Side-chain changes in a minibinder against a heavy metal-responsive transcriptional regulator

The target was a heavy metal-responsive transcriptional regulator from Enterobacterales, or possibly one domain of it, with this sequence: MFRIGELAKLADVTPDTIRYYEKQQMMDHEIRTEGGFRLYSDNDLQRLKFIRHARQLGFTLESIRELLSIRIDPEHHTCQESKSIVQARLSEVEARIQELQIMQRSLQKLNDACCGSAHSSVYCSILEALEQGASSAPSGH

The starting design was a minibinder of 66 residues: SDENNRILERLMEELSKVYYARLEARAAENGGTLSDRDYNDVNDEHDAFFKAVMDAAEAILDELEQ

Co-folded model of the target and the binder:
Amino acid sequence: MFRIGELAKLADVTPDTIRYYEKQQMMDHEIRTEGGFRLYSDNDLQRLKFIRHARQLGFTLESIRELLSIRIDPEHHTCQESKSIVQARLSEVEARIQELQIMQRSLQKLNDACCGSAHSSVYCSILEALEQGASSAPSGH
Amino acid sequence: SDENNRILERLMEELSKVYYARLEARAAENGGTLSDRDYNDVNDEHDAFFKAVMDAAEAILDELEQ
Repeated sequence: MFRIGELAKLADVTPDTIRYYEKQQMMDHEIRTEGGFRLYSDNDLQRLKFIRHARQLGFTLESIRELLSIRIDPEHHTCQESKSIVQARLSEVEARIQELQIMQRSLQKLNDACCGSAHSSVYCSILEALEQGASSAPSGH
Repeated sequence: SDENNRILERLMEELSKVYYARLEARAAENGGTLSDRDYNDVNDEHDAFFKAVMDAAEAILDELEQ
């Protein structure tokens, strides 16, 4: 059995993260001591690690609740339910990668257009391109 | 709403800073160490504070959605 501080250290989270998950009904404590302190089990530790790993992958709290309901009662759920939740998150990540790749290409063009010298900013091709739009070539005029 | 959840998570992160500041202050009062009693007292105090702040924030956010 663990107190909240011990549980937090073992799961590499803050005690307020545990308090937040309890408020969100994703965690609960097993018992309270005679002094009123919360105690958590090894099963609570494994649940907390599961939540932490899912949060690290960017799942919403609602998606994590769905994953937890499957984890708790696997006999009444299909593998397709978990896969659907993961596929939705994967599609979001893939879309973000595409956005970042477009941004990377635009920044590369800006970087290549400027010599990086100590010359006056009056003729800076990066500033000119940003005034005209991200992909515009600086005017030679 | 997703915006409300982000606000509550940001608030939780700020409350964590307060928690560690409280632990540090209590240790400084006691010569740089925390007894089990001091540690548990800080956790109880912070538990009440965390609940009060988060409940108030939720109530305000719920009101703004109406």

The site centered on a helical stretch of the target that displays P15, D16, T17, R19, Y20, Y21 and K23, a mixture of charges and rings. The target's R55 and L61 bordered it at one end, and R3, I4 and the segment from G35 to R38 at the other. Two binder helices lay against this surface, the first presenting residues such as E9, M12 and Y19, the second N43, D47, F50 and E58. Every structure and binding outcome described here was computed, and none was measured in an experiment. Each round altered the running best, which at first was the starting design, and was compared with it.

Round 1 tried F50Y, and predicted binding was far weaker. F50, on the binder's second helix, had rested against the target's D16, R19 and Y20. The variant could not be placed on the target with confidence, so its contacts are unknown. Tyrosine adds only a hydroxyl, which suggests that this spot has little room for an extra polar group, or no partner for it.

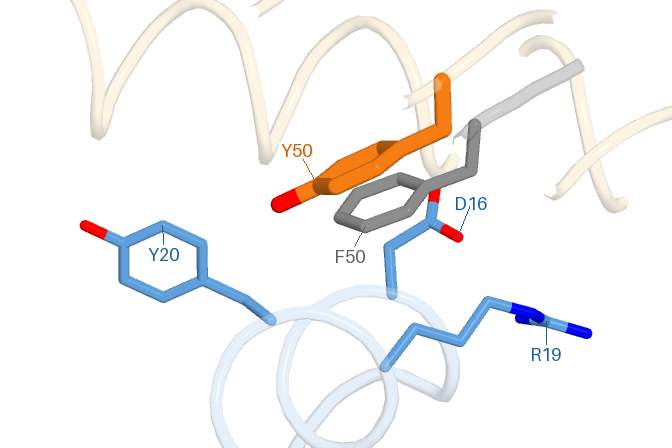
F50Y is shown with target residues D16, R19 and Y20, with the old side chain in gray, the new one in orange and the target's residues in blue. In every panel, a dashed line is a polar contact in that particular model; the discussion ignores those that don't recur across predictions.

Round 2 combined L15H + F50H, and this variant was predicted to bind much worse. L15, on the first helix, had only grazed the target's D16, and no reliable complex emerged after the changes. Histidine keeps a flat ring at position 50 but is smaller and more polar than phenylalanine, so it may cover the target's R19 and Y20 poorly. The substitution at 15 could also have contributed.

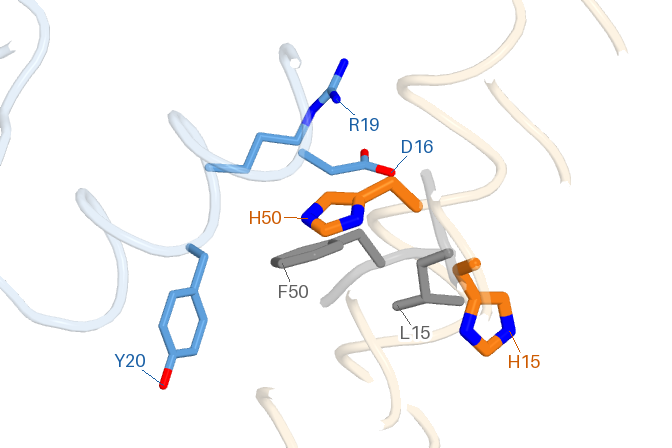
F50H and L15H are shown with target residues D16, R19 and Y20.

In round 3, L8A + N43K weakened predicted binding sharply. The binder's L8 had lightly brushed the target's Y20, while N43 lay against the target's I4 and hydrogen bonded to R19. The variant had no dependable bound arrangement. Lysine would bring a positive charge toward that arginine, and alanine would remove nonpolar bulk from the first helix. Either could be costly, and the round did not separate them.

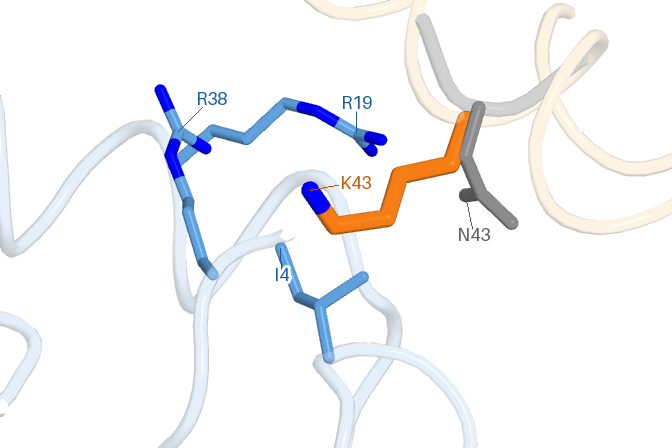
N43K is shown with the variant laid onto the earlier design's pose, beside target residues I4, R19 and R38.

Round 4 made the single change F50K, which was predicted to bind far worse. The phenyl ring that had met the target's D16, R19 and Y20 gave way to a flexible, charged chain, and the model found no convincing placement. Lysine might in principle pair with D16, but it would also sit near R19. Along with the earlier variants, this pointed to a need for a nonpolar face here.

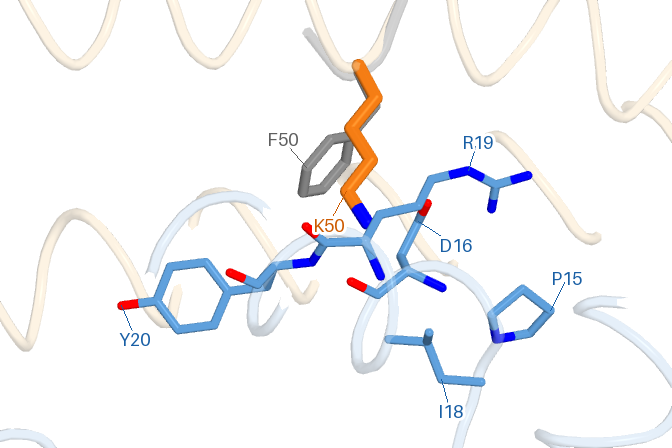
F50K is shown with the variant laid onto the earlier design's pose, among target residues P15, D16, I18, R19 and Y20.

Round 5 introduced E9F and left predicted binding about the same. The binder's E9 had leaned on the target's Y20 and formed a salt bridge with R55, and the phenylalanine packed against both. Elsewhere, the binder's D36 gained a salt bridge to the target's R3, while binder Y20 lost its packing on T14, Y39 its packing on G5, and N43 its backbone hydrogen bond to R19. An aromatic ring can lie against an arginine, so one kind of attraction may have replaced another. E9 was retained.

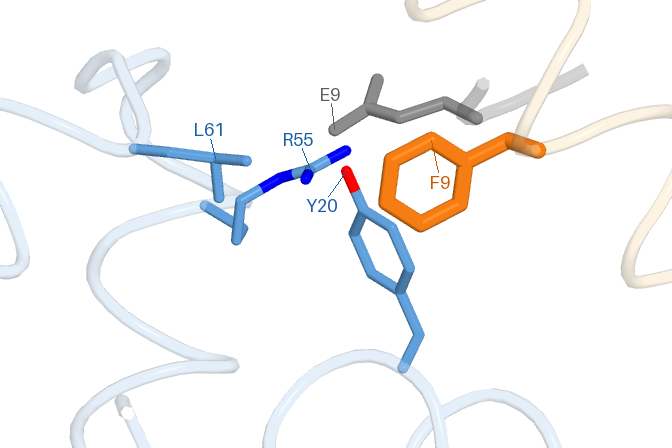
E9F is shown with target residues Y20, R55 and L61.

With E58F in round 6, predicted binding fell steeply. E58, late in the second helix, had packed against the target's K23 and formed a salt bridge with it. The variant's position on the target was uncertain. Phenylalanine cannot supply the opposite charge, and the apparent lesson is that a ring did not make up for a lost ion pair here as it had at position 9.

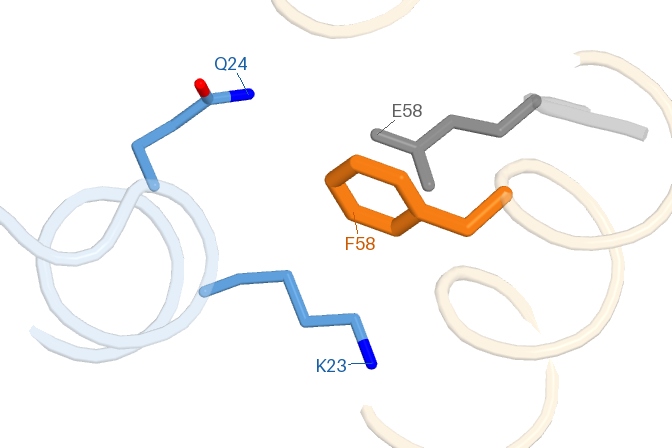
E58F is shown with target residues K23 and Q24.

Round 7 tested M12K, and the design was predicted to bind much worse. M12, on the first helix, had fitted against the target's D16 and Y20. No trustworthy complex was obtained with lysine. Although the target's aspartate was close, the long side chain may have had to bury its charge in a confined space, at a cost that the nearby acid could not repay.

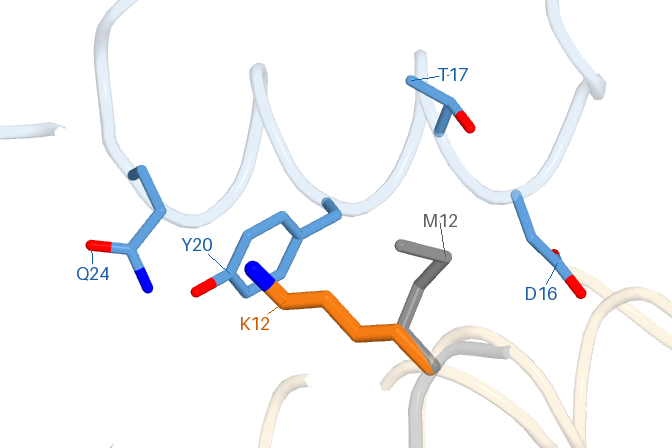
M12K is shown with the variant laid onto the earlier design's pose, beside target residues D16, T17, Y20 and Q24.

Round 8 paired E24R + D44E, and predicted binding was stronger. Binder position 24, on the first helix, made no lasting contact with the target as either residue. At 44, on the second helix, a faint contact with the target's F37 became a faint contact with G36. The binder also lost the packing of its Y20 on T14 and its Y39 on G5, as well as the backbone hydrogen bond from N43 to R19. These contacts do not explain the gain. Glutamate generally suits a helix better than aspartate, and the arginine made the binder less negative, but neither change was tested alone. Both entered the running best.

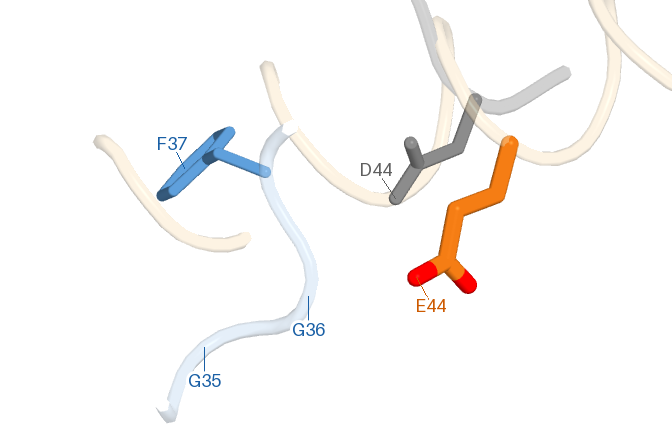
D44E is shown with target residues G35, G36 and F37.

Round 9 made Y20I on the binder, and predicted binding was far weaker. This first-helix tyrosine had only skimmed the target's T14 and P15, yet the isoleucine variant lacked a credible bound structure. Such light contacts hardly account for so large a loss. The ring may have helped to shape the edge of the interface or to support the binder's own fold.

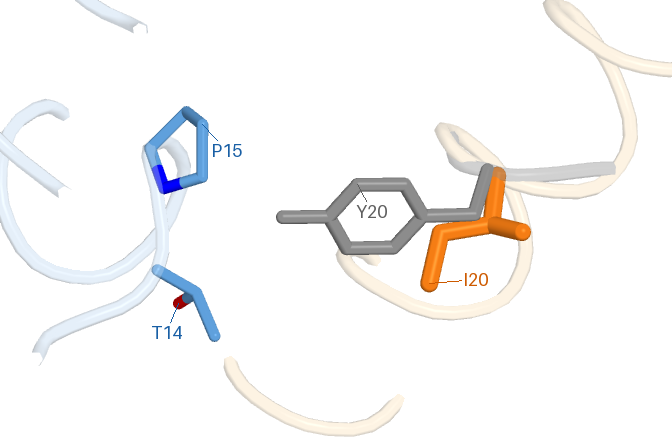
Binder Y20I is shown with the variant laid onto the earlier design's pose, next to target residues T14 and P15.

The round 10 variant, M12H + Y39M, was predicted to bind much worse. In the running best, M12 packed against the target's D16, T17 and Y20, while Y39 on the second helix lay loosely near R3, I4, G5 and F37. The new contacts could not be established. Histidine, like lysine, may be too large and polar for position 12, although the loss of the ring at 39 could share the blame.

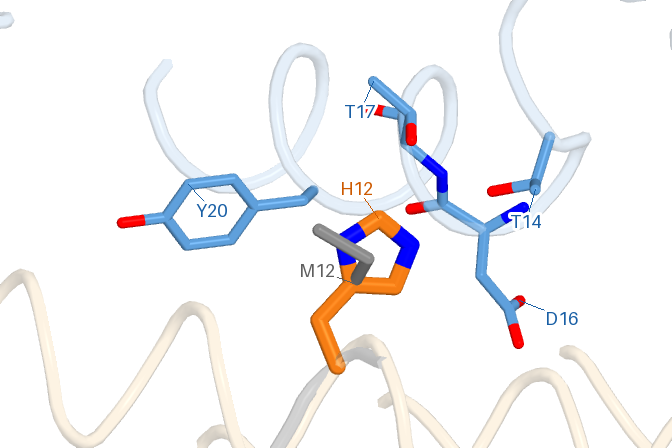
M12H is shown with the variant laid onto the earlier design's pose, beside target residues T14, D16, T17 and Y20.

In round 11, the binder change Y20D made predicted binding far weaker. The tyrosine's slight contact with the target's T14 and P15 again gave little warning, and the variant could not be positioned reliably. Since both a nonpolar branched residue and a small acid fared poorly, something particular to tyrosine, perhaps its broad ring, seemed to matter.

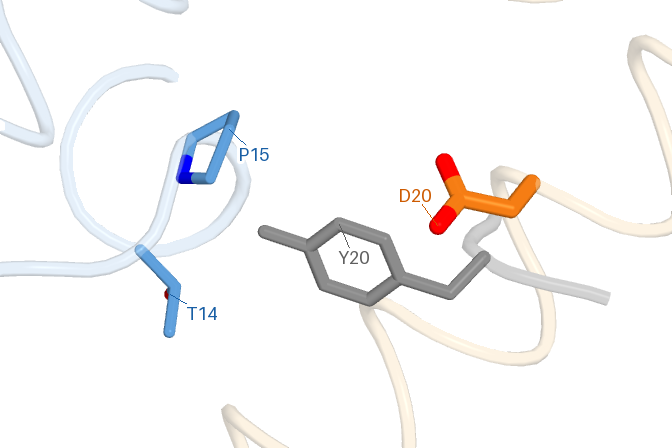
Binder Y20D is shown with target residues T14 and P15.

Round 12 brought N5Q + F50A, with a large drop in predicted binding. N5, early in the first helix, had packed on the target's L61, and F50 still covered D16, R19 and Y20. No well-defined complex resulted. Glutamine merely lengthens an amide side chain, whereas alanine removes a whole ring. Given the other variants at 50, the missing ring was the likelier cause, though it was not isolated.

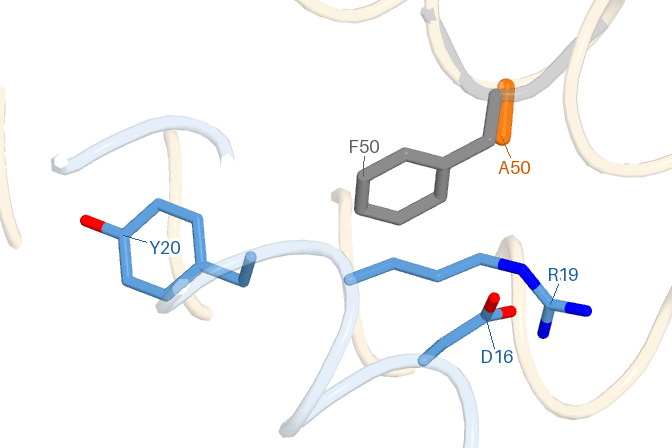
F50A is shown with the variant laid onto the earlier design's pose, against target residues D16, R19 and Y20.

For D2T + N40D in round 13, predicted binding was essentially unchanged. The binder's D2 had just reached the target's T60, and threonine held no persistent contact. N40, on the second helix, had hydrogen bonded to the backbone of the target's G35 and packed on F37. Aspartate kept the packing and exchanged that hydrogen bond for a salt bridge with R3, while the binder's Y20 regained its packing on T14. The gains and losses may have balanced, and neither change was kept.

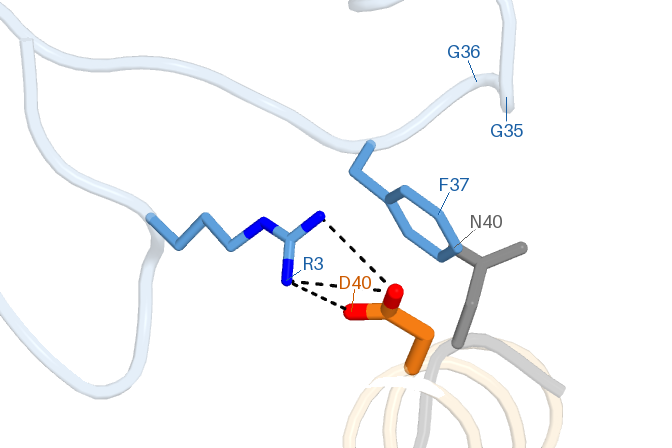
N40D is shown with target residues R3, G35, G36 and F37.

Round 14 tried M12A, and the design was predicted to bind better. Methionine had touched the target's D16, T17 and Y20, and alanine touched only D16. New contacts appeared toward the start of the first helix, however. The binder's D2 formed a salt bridge with the target's R55 and a hydrogen bond to the backbone of L61, and N5 hydrogen bonded to the target's Y20. A small side chain may have let the helix settle more closely, which would also fit the poor results with lysine and histidine. M12A joined the running best.

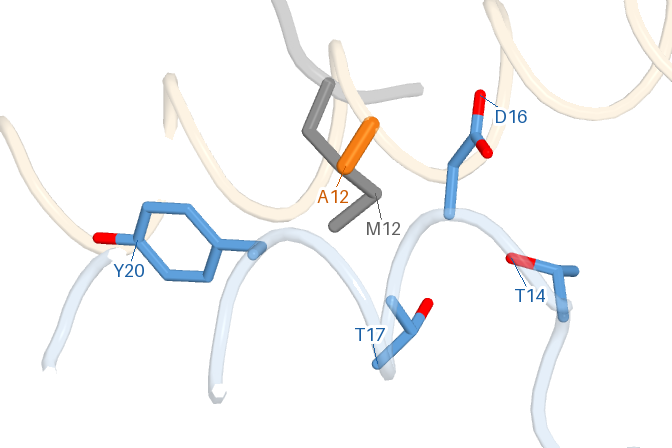
M12A is shown with target residues T14, D16, T17 and Y20.

Round 15 introduced L8F, and predicted binding strengthened. The binder's L8 by then packed on the target's Y20, and phenylalanine did likewise. The binder's E9 gained packing on the target's Y21, L15 on D16, and N40 gained a hydrogen bond to the backbone of F37, while S16 lost its packing on D16. A phenyl ring offers a tyrosine a broader surface than leucine does, and it may have used space vacated by the methionine one turn away. The change was carried forward.

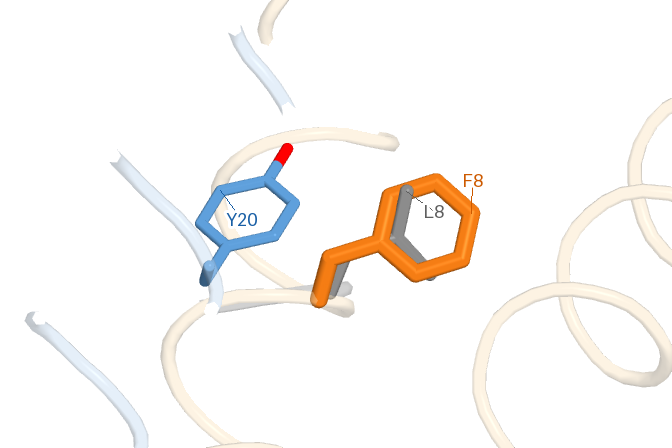
L8F is shown with target residue Y20.

In round 16, R6Q made no appreciable difference to predicted binding. R6, on the first helix, had packed against the target's R55 and hydrogen bonded to its backbone, at the price of bringing like charges together. Glutamine scarcely reached R55. Relief from repulsion plausibly offset the lost contacts, and R6 stayed.

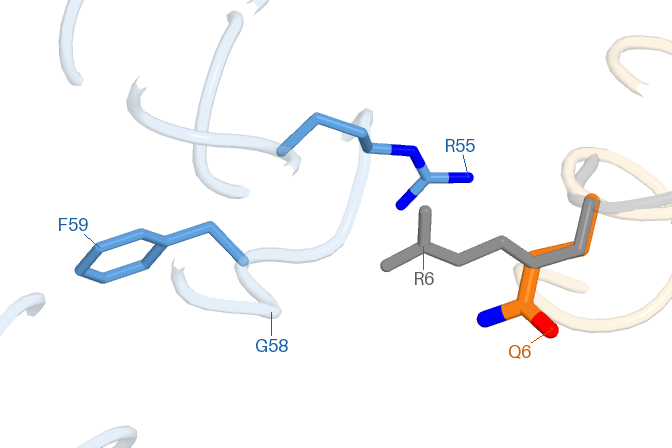
R6Q is shown with target residues R55, G58 and F59.

The best design overall came from round 15 and carried L8F + M12A + E24R + D44E. It was predicted to bind far better than the starting design, with a confidently modelled interface. Its sequence was: SDENNRIFERLAEELSKVYYARLRARAAENGGTLSDRDYNDVNEEHDAFFKAVMDAAEAILDELEQ

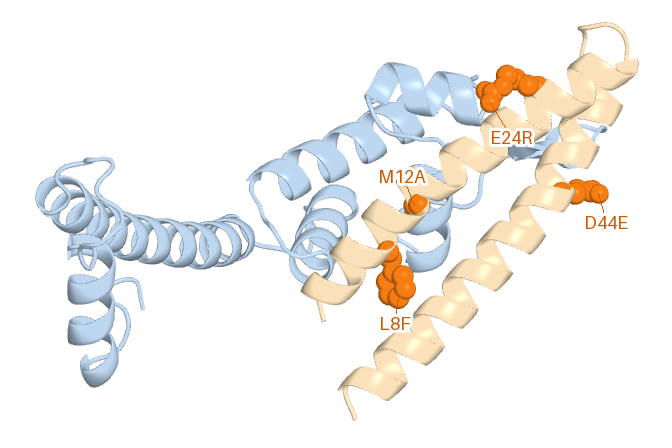
The whole final complex is shown with the target in pale blue, the binder in pale orange and the side chains that differ from the start as orange spheres.

For this target, the predictions favor nonpolar packing around the target's Y20, flanked by polar and charged partners. Binder position 50 is best served by phenylalanine against D16, R19 and Y20, since every variant that replaced it fared far worse. Position 8 favors an aromatic ring against the same tyrosine, at least alongside a small alanine at 12, where large polar residues are best avoided. The binder's own Y20, beside the target's P15, is worth keeping despite its modest contacts.

Around this center, the modelled interface pairs binder acids with target bases: D2 and E9 with R55, D36 with R3, D47 with R19 and R38, and D55 and E58 with K23. Of these, E58 did not tolerate phenylalanine, whereas E9 did, and D36, D47 and D55 were never varied. The binder's N43 and H46 supply hydrogen bonds to the target's R19 and D16, and a positive charge at 43 is suspect. Positions 2, 6 and 40 appeared more forgiving, while R24 and E44 are favored as a pair for reasons the contacts leave open. Above all, the predictions favor keeping the ring at 50, the tyrosine at 20 and the acid at 58, and leaving the first helix uncrowded at 12.